Engineer: The target is a lytic murein transglycosylase from unclassified Synergistota, possibly just one domain: METALVQAAAFWKYSIKYSAPIDLVIAVAQTESRFDPGARSPAGAAGVMQVMWRVHSGLLLANGIMDEAQLHDPELGIAAGSLLLSRYLRAEGDVKTALGRYFGGSPTVYWKRVSRNLEWLHRADIVPRLAP

The starting minibinder is: MTKNEKIVEELKKIAEKQKEEAIKERKEEFGLSDEEVKELREYLESRMAKGFNFLKKMLKKQEEAKQ

Co-folded model of the target and the binder:
């Protein structure tokens, strides 16, 4: 199965399972890794959703994600990120603040990056109609 | 049929199966009436329509990056 199909199915599955807004999860994934499951930051953020195993291992273990290497799996990495984002959204009730907790830094800068990708997802197809 | 069109068709099958599984699980968990199941199905179908457009855009962007 193609990696793109695996990721698309995972975004859908875990938006249902964790009640995560699918557009927001996709926008975070694009912002964090541009959908690269091999991505790894110097700080140890891993996979499509750039999840930190060292920070979240207890929650992830409790939810069936059993080691750091699984964060690089296209499906399980999306599951991890969707779970975390859903929990921050529920805890904060405000998307910008929840994203700040997800990022672990300035919510203003991170929100700006994520909202650009959200805007792109919501944009209608460009019609090739030129101004007069 | 293009490669992306095949992927989209497979995604539709997967998403439809996930929808029916979610409906079954919620019906059993909460003892939903036929009317409540109808409402849940309409809600999930609405989410599928919106979510599917986002997923198609994501797939197109990934294919363009390969080029």
């Amino acid at each position: 199965m193609e990696t793109a199909l695996v990721q698309a199915a995972a975004f859908w599955k875990y938006s249902i399972k964790y009640s995560a807004p699918i557009d927001l999860v996709i926008a975070v994934a694009q912002t964090e890794s541009r959908f690269d499951p091999g991505a790894r930051s110097p700080a140890g953020a891993a996979g499509v959703m750039q999840v930190m195993w060292r920070v979240h291992s207890g929650l992830l273990l409790a939810n069936g994600i059993m080691d750091e290497a699984q964060l690089h799996d296209p499906e399980l990495g999306i599951a991890a990120g969707s779970l975390l984002l859903s929990r921050y959204l529920r805890a904060e009730g405000d998307v910008k603040t929840a994203l700040g907790r997800y990022f672990g830094g300035s919510p203003t800068v991170y929100w700006k990056r994520v909202s650009r990708n959200l805007e792109w997802l919501h944009r209608a197809d460009i019609v090739p109609r030129l101004a007069p | 049929m293009t490669k992306n069109e095949k992927i989209v068709e497979e995604l539709k099958k997967i998403a439809e199966k996930q929808k029916e599984e979610a409906i079954k699980e919620r019906k059993e968990e909460f003892g939903l009436s036929d009317e409540e199941v109808k409402e849940l199905r309409e809600y999930l179908e609405s989410r599928m329509a919106k979510g599917f457009n986002f997923l198609k855009k994501m797939l197109k962007k990934q294919e363009e990056a390969k080029q």

Analyst: All structures here, and the effects of every change, come from computational prediction rather than measurement.

Engineer: What does F54W do, in the binder's second helix?

Analyst: It underperforms badly in silico. Phe54 rests against the target's Asp23, Leu121 and His122, while the tryptophan design has no reliable placement. The larger ring may not fit this arrangement.

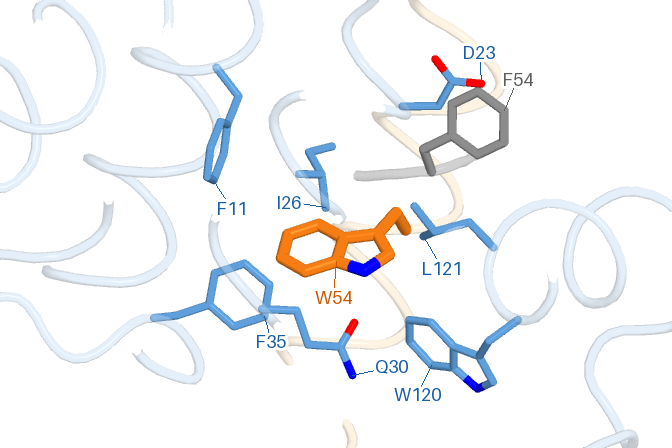
F54W near target Asp23 and Leu121, with the old side chain gray, the new one orange and target residues blue. These views use one predicted model apiece and draw its polar contacts as dashes; the text counts only contacts that most of the models share.

Engineer: And M58E, one turn along?

Analyst: Predicted binding is much weaker. Met58 contacts the target's Ala8, Phe11, Ile26 and Phe35, and with glutamate the docking becomes uncertain. Burying a charge among those nonpolar groups is probably costly.

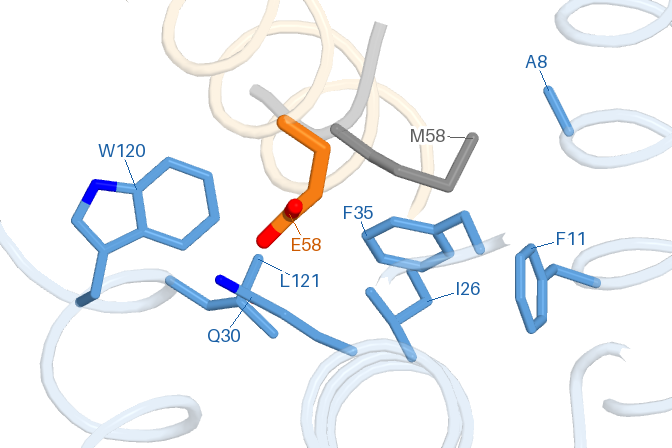
M58E with target Ala8, Phe11, Ile26 and Phe35.

Engineer: What about Q62K?

Analyst: It is expected to hurt. Gln62 hydrogen-bonds to target Gln7 and touches Phe35, whereas the lysine design finds no dependable position. Lysine may be a poor substitute for an amide that both donates and accepts hydrogen bonds.

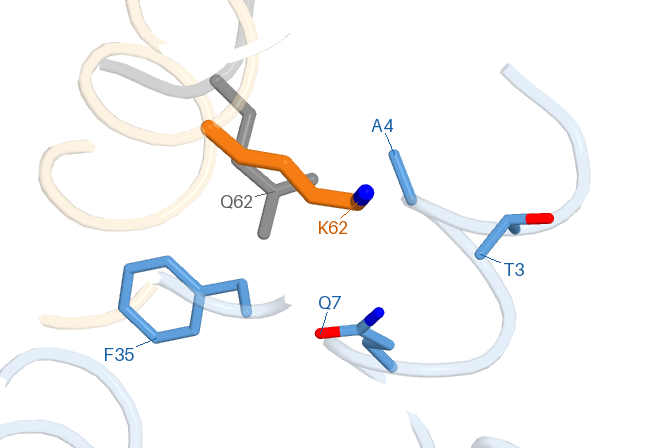
Q62K beside target Gln7 and Phe35.

Engineer: How does L55R fare?

Analyst: It is predicted to be strongly deleterious. Leu55 nestles among target Ala8, Phe11, Trp12, Ile22 and Ile26. Arginine leaves the complex poorly defined, plausibly because this greasy patch cannot accommodate its charge.

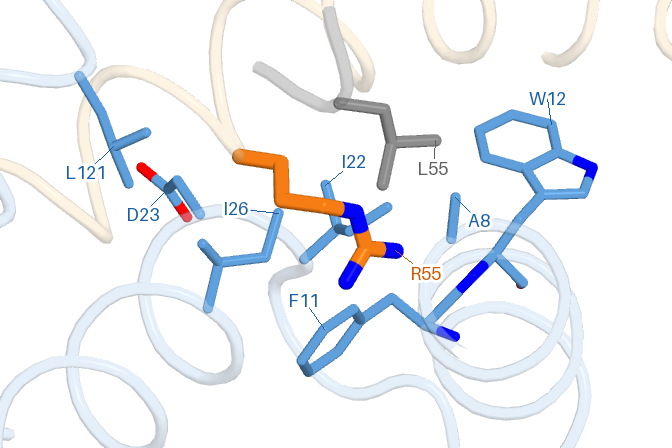
L55R with target Phe11, Trp12, Ile22 and Ile26.

Engineer: Suppose we make L59Y.

Analyst: That falls far short of the baseline in silico. Leu59 touches only target Ala4, yet tyrosine yields no trustworthy placement. Its ring may crowd the target helix, though that contact explains little.

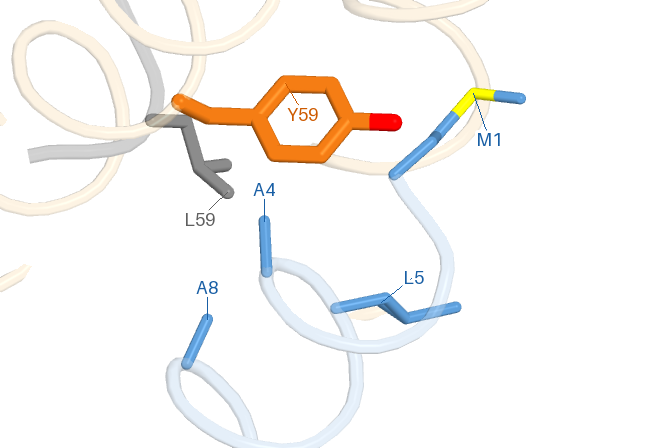
L59Y near target Ala4 and Leu5.

Engineer: What about A22L in the first helix, with M48R and Q62K?

Analyst: Predicted binding drops sharply, with no settled docking. In the baseline, Ala22 grazes target Ile16, Met48 lies against Trp12 and Gln62 bonds to Gln7. Q62K is unfavorable alone, but the others' shares are unknown.

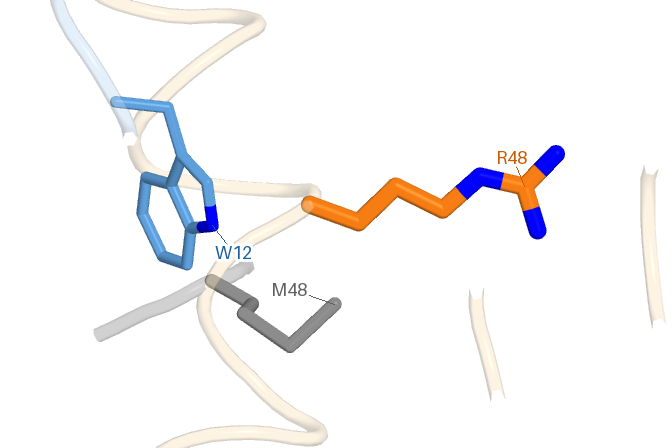
M48R beside target Trp12.

Engineer: And I14L, R47F and M48P together?

Analyst: They are expected to hurt greatly, and the binder's position is unresolved. Ile14 normally meets target Leu5 and Ala9, Arg47 bonds to Ser15's backbone, and Met48 covers Trp12. Phenylalanine cannot make that bond and proline may distort the helix, but neither is isolated.

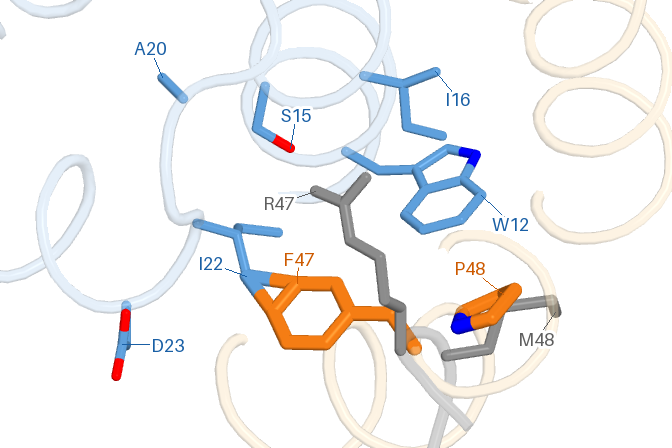
R47F and M48P near target Trp12 and Ser15.

Engineer: How about I7A, F54W and L59P?

Analyst: This design underperforms heavily in silico and has no credible placement. Alanine shortens the side chain touching target Leu5, and proline replaces the helical residue facing Ala4. F54W alone already causes a large drop.

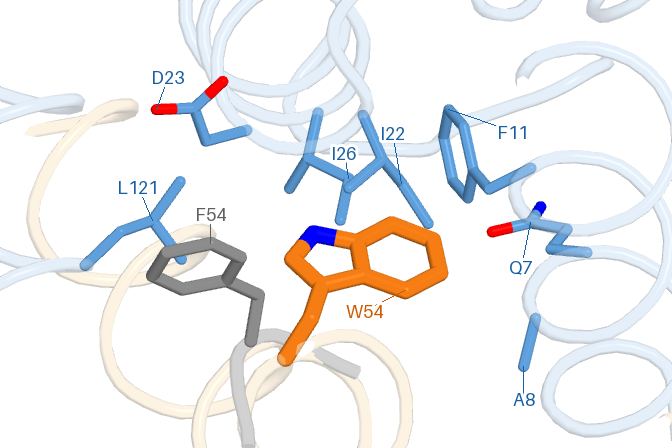
F54W with target Ile22, Asp23 and Leu121.

Engineer: What does K61P do?

Analyst: It is predicted to be highly deleterious. Lys61 lies along target Trp120, and with proline the docking is uncertain. Proline lacks both lysine's reach and the backbone hydrogen a helix needs, so either loss could matter.

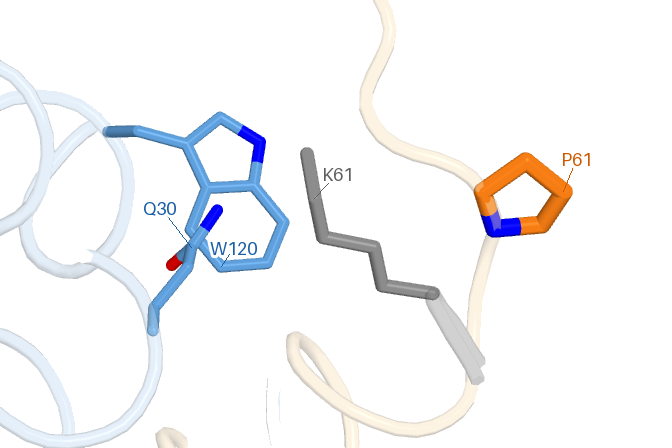
K61P beside target Trp120.

Engineer: And G51V, in the same helix?

Analyst: It outperforms the baseline by a wide margin in silico and replaces it. Gly51 only brushes target Trp12 and Ile22, while valine presses against both and Ala8, apparently filling a nonpolar gap.

The binder shifts too. Its Lys19 reaches Trp12, Lys50 meets Ile22 and Asp23, and Phe54 moves from Asp23 to Gln7, Ala8, Phe11, Ile26 and Phe35. The contacts of Ile14 with Leu5 and Arg47 with Ser15 are lost.

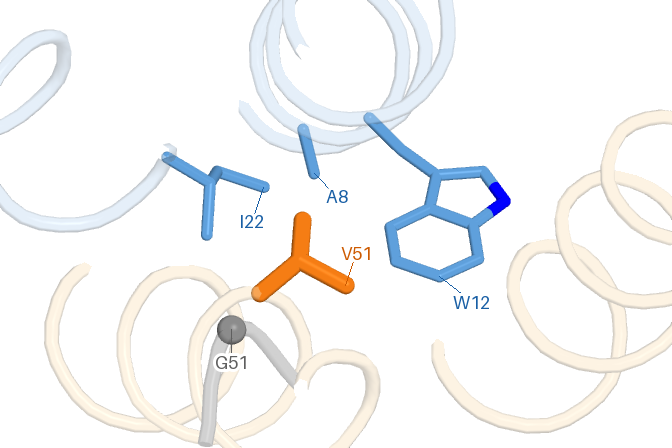
G51V with target Ala8, Trp12 and Ile22.

Engineer: With Val51 in place, what does M58E do?

Analyst: Predicted binding is weaker. Met58 now touches just the target's Phe35, and so does glutamate. A carboxylate probably suits that aromatic ring less well than methionine does.

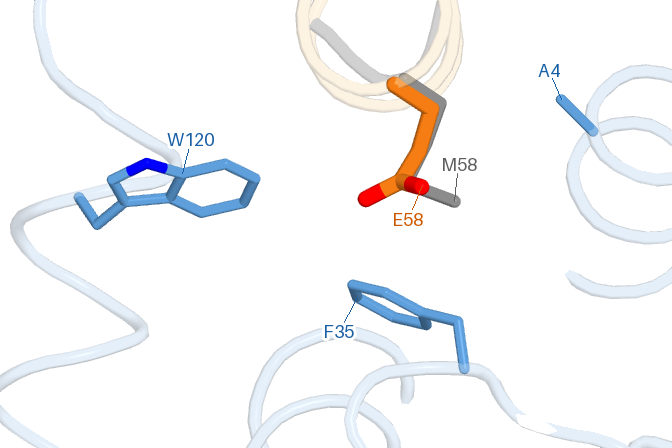
M58E near target Phe35.

Engineer: What about R26V, V51M and L59F?

Analyst: Together they are expected to hurt severely, leaving no reliable docking. Valine cannot reproduce Arg26's bond to the backbone of target Ile16, and methionine may overfill Val51's niche by Trp12. Leu59 only skims Ala4. The causes cannot be separated.

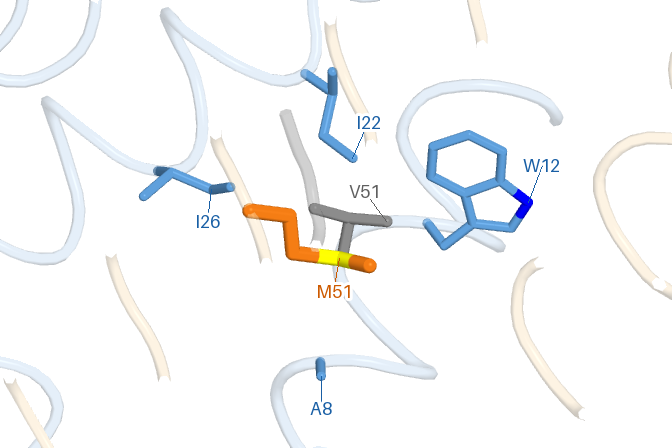
V51M with target Ala8, Trp12 and Ile22.

Engineer: And I7T, in the first helix?

Analyst: It underperforms markedly in silico. Ile7 leans on target Leu5, while the threonine design has no clear position. A smaller, polar side chain probably covers that leucine poorly.

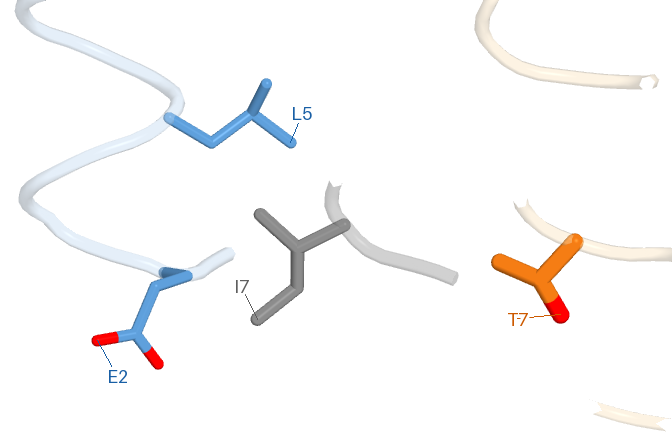
I7T beside target Glu2 and Leu5.

Engineer: How do R47Y, F54I and K56S fare?

Analyst: They are predicted to be about neutral, so the baseline stays. Tyr47 improves on arginine's glancing contacts, lying against target Trp12 and bonding to Ser15. Ile54 gives up phenylalanine's close packing, and position 56 makes no lasting contact either way. As the binder shifts, Met58 gains Ala8 and Phe11, but Lys50 loses its salt bridge to Asp23. These effects may cancel.

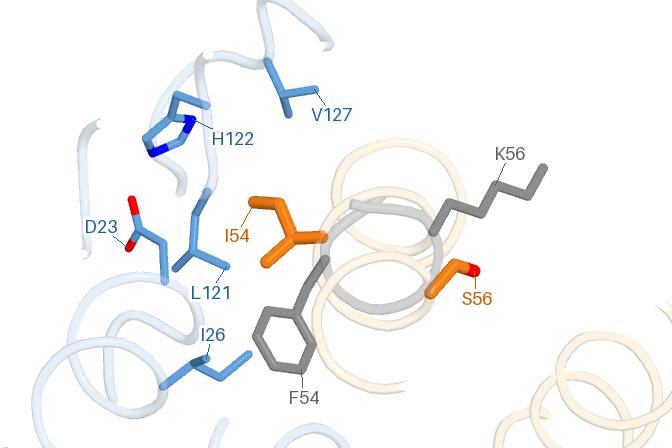
F54I and K56S, with target Asp23, Ile26 and Leu121.

Engineer: What about L11R, S46K and F54Y?

Analyst: Predicted binding is far weaker, and the binder docks differently. Leu11 contacts target Leu5, Ala8 and Ala9, but arginine reaches only Val6. Tyr54 leaves Ala8 and Phe11 and bonds to Gln30, while position 46 stays off the interface. Charge at 11 is a plausible but unproven cause.

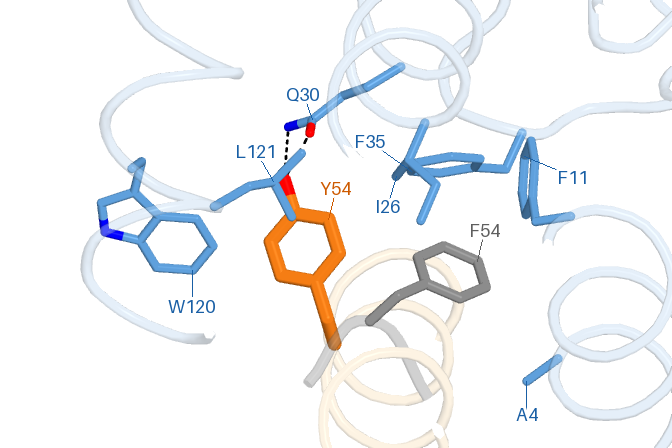
F54Y with target Ile26, Gln30 and Phe35.

Engineer: And A49Y, K50Y and L55N?

Analyst: They roughly match the baseline in silico and are not kept. Tyr49 newly grazes target His122. Tyr50 trades the Asp23 salt bridge for contact with Leu121 and His122, and Asn55 touches Ala8 where leucine touched Ala4. Position 55 seems less buried since G51V, which may let it tolerate a polar group.

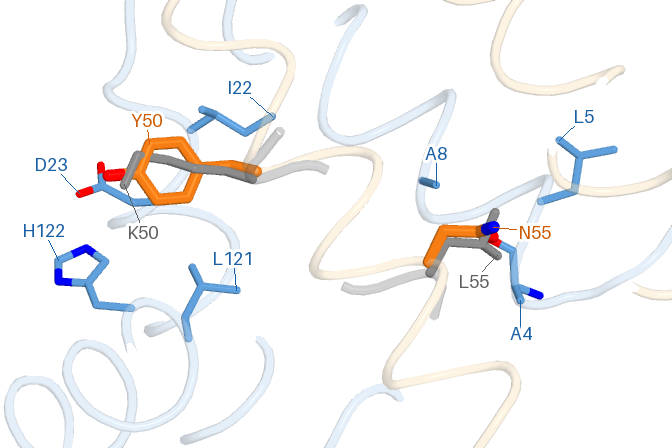
K50Y and L55N with target Ala8, Asp23 and His122.

Engineer: What happens with K19M, R47K and F54W?

Analyst: Predicted binding is stronger, and this becomes the baseline. Met19 keeps lysine's contact with target Trp12. Where arginine made light contact, Lys47 lies against Trp12, Ser15 and Ile22, hydrogen-bonding to Ser15 and Ala20's backbone. Trp54 retains phenylalanine's partners and adds Leu121, while binder Gln18 gains a bond to Trp12.

No single change can take the credit. The shift that came with Val51 may explain why tryptophan now fits.

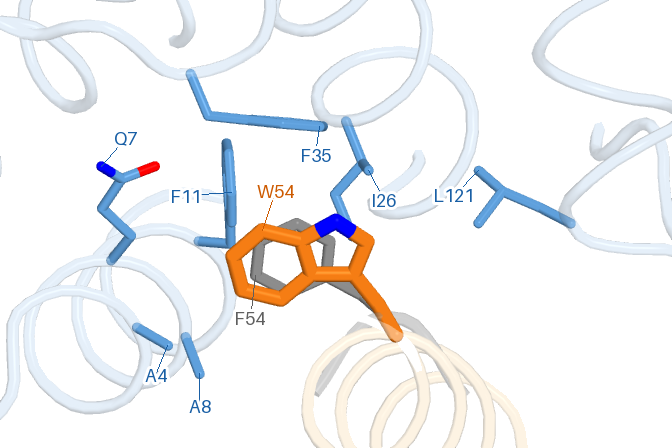
F54W with target Phe11, Ile26, Phe35 and Leu121.

Engineer: How does M58E behave on this baseline?

Analyst: It is predicted to be very deleterious. Glutamate leaves methionine's partner, target Phe35, for Ala4, and binder Leu11 loses Leu5 and Ala8. Again, a charge seems ill-suited to this spot.

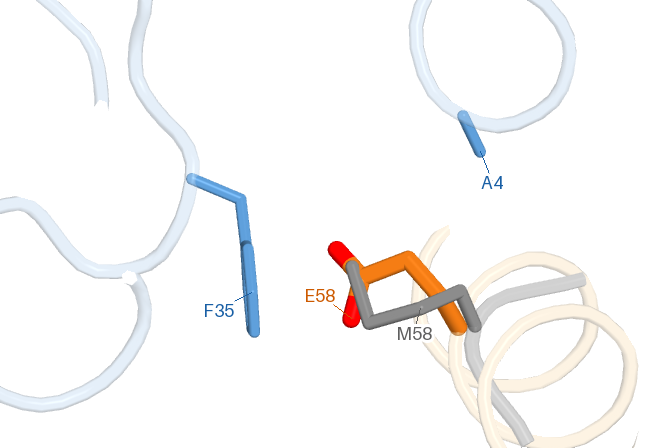
M58E with target Ala4 and Phe35.

Engineer: And Q18L?

Analyst: It is expected to hurt substantially. Leucine still touches target Trp12 but cannot make glutamine's hydrogen bond. Binder Ala15's backbone bond to Trp12 also disappears, although Leu44 gains one. Glutamine may help hold the first helix in register.

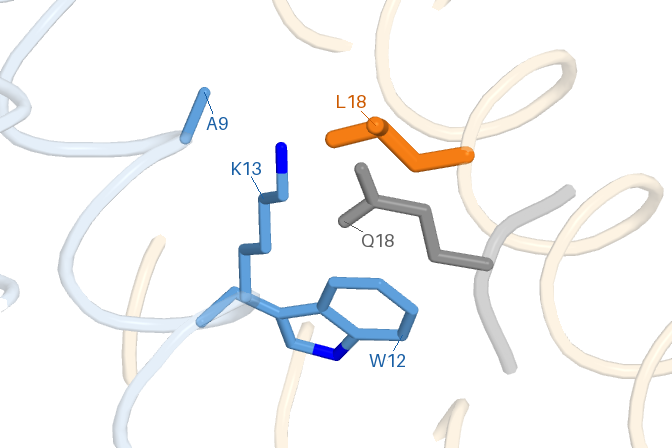
Q18L near target Trp12 and Lys13.

Engineer: Which design comes out best overall?

Analyst: The one carrying G51V, K19M, R47K and F54W, which has a confidently modelled interface and far outperforms the start in silico: MTKNEKIVEELKKIAEKQMEEAIKERKEEFGLSDEEVKELREYLESKMAKVFNWLKKMLKKQEEAKQ

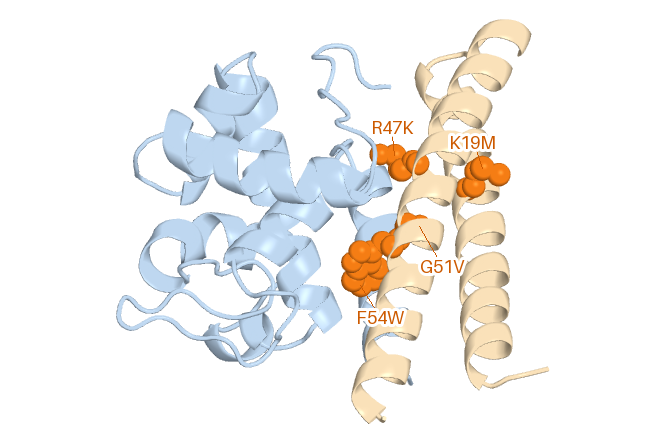
The final complex, with the target pale blue, the binder pale orange and the changed side chains as orange spheres.

Engineer: So what does this target want from a binder?

Analyst: The predictions favor nonpolar coverage of its helical face. Compact valine at binder position 51 fits against target Ala8, Trp12 and Ile22, and is the clearest single gain. With it in place, tryptophan at 54 spans Phe11, Ile26, Phe35 and Leu121. Binder Ile7 and Leu11 cover Leu5, Met19 and Met48 flank Trp12, and Met58 meets Phe35.

Polar groups are favored where they have partners: binder Gln18 with Trp12, Lys47 with Ser15 and Ala20, and Lys50 with Asp23 and Asp125, though 47 and 50 also accept tyrosine in neutral combinations.

The predictions argue against glutamate at 58, threonine at 7, leucine at 18 and proline in the second helix. On the starting design they also disfavor arginine at 55, tyrosine at 59, lysine at 62 and tryptophan at 54, so extra bulk appears useful only where the binder's position leaves room for it.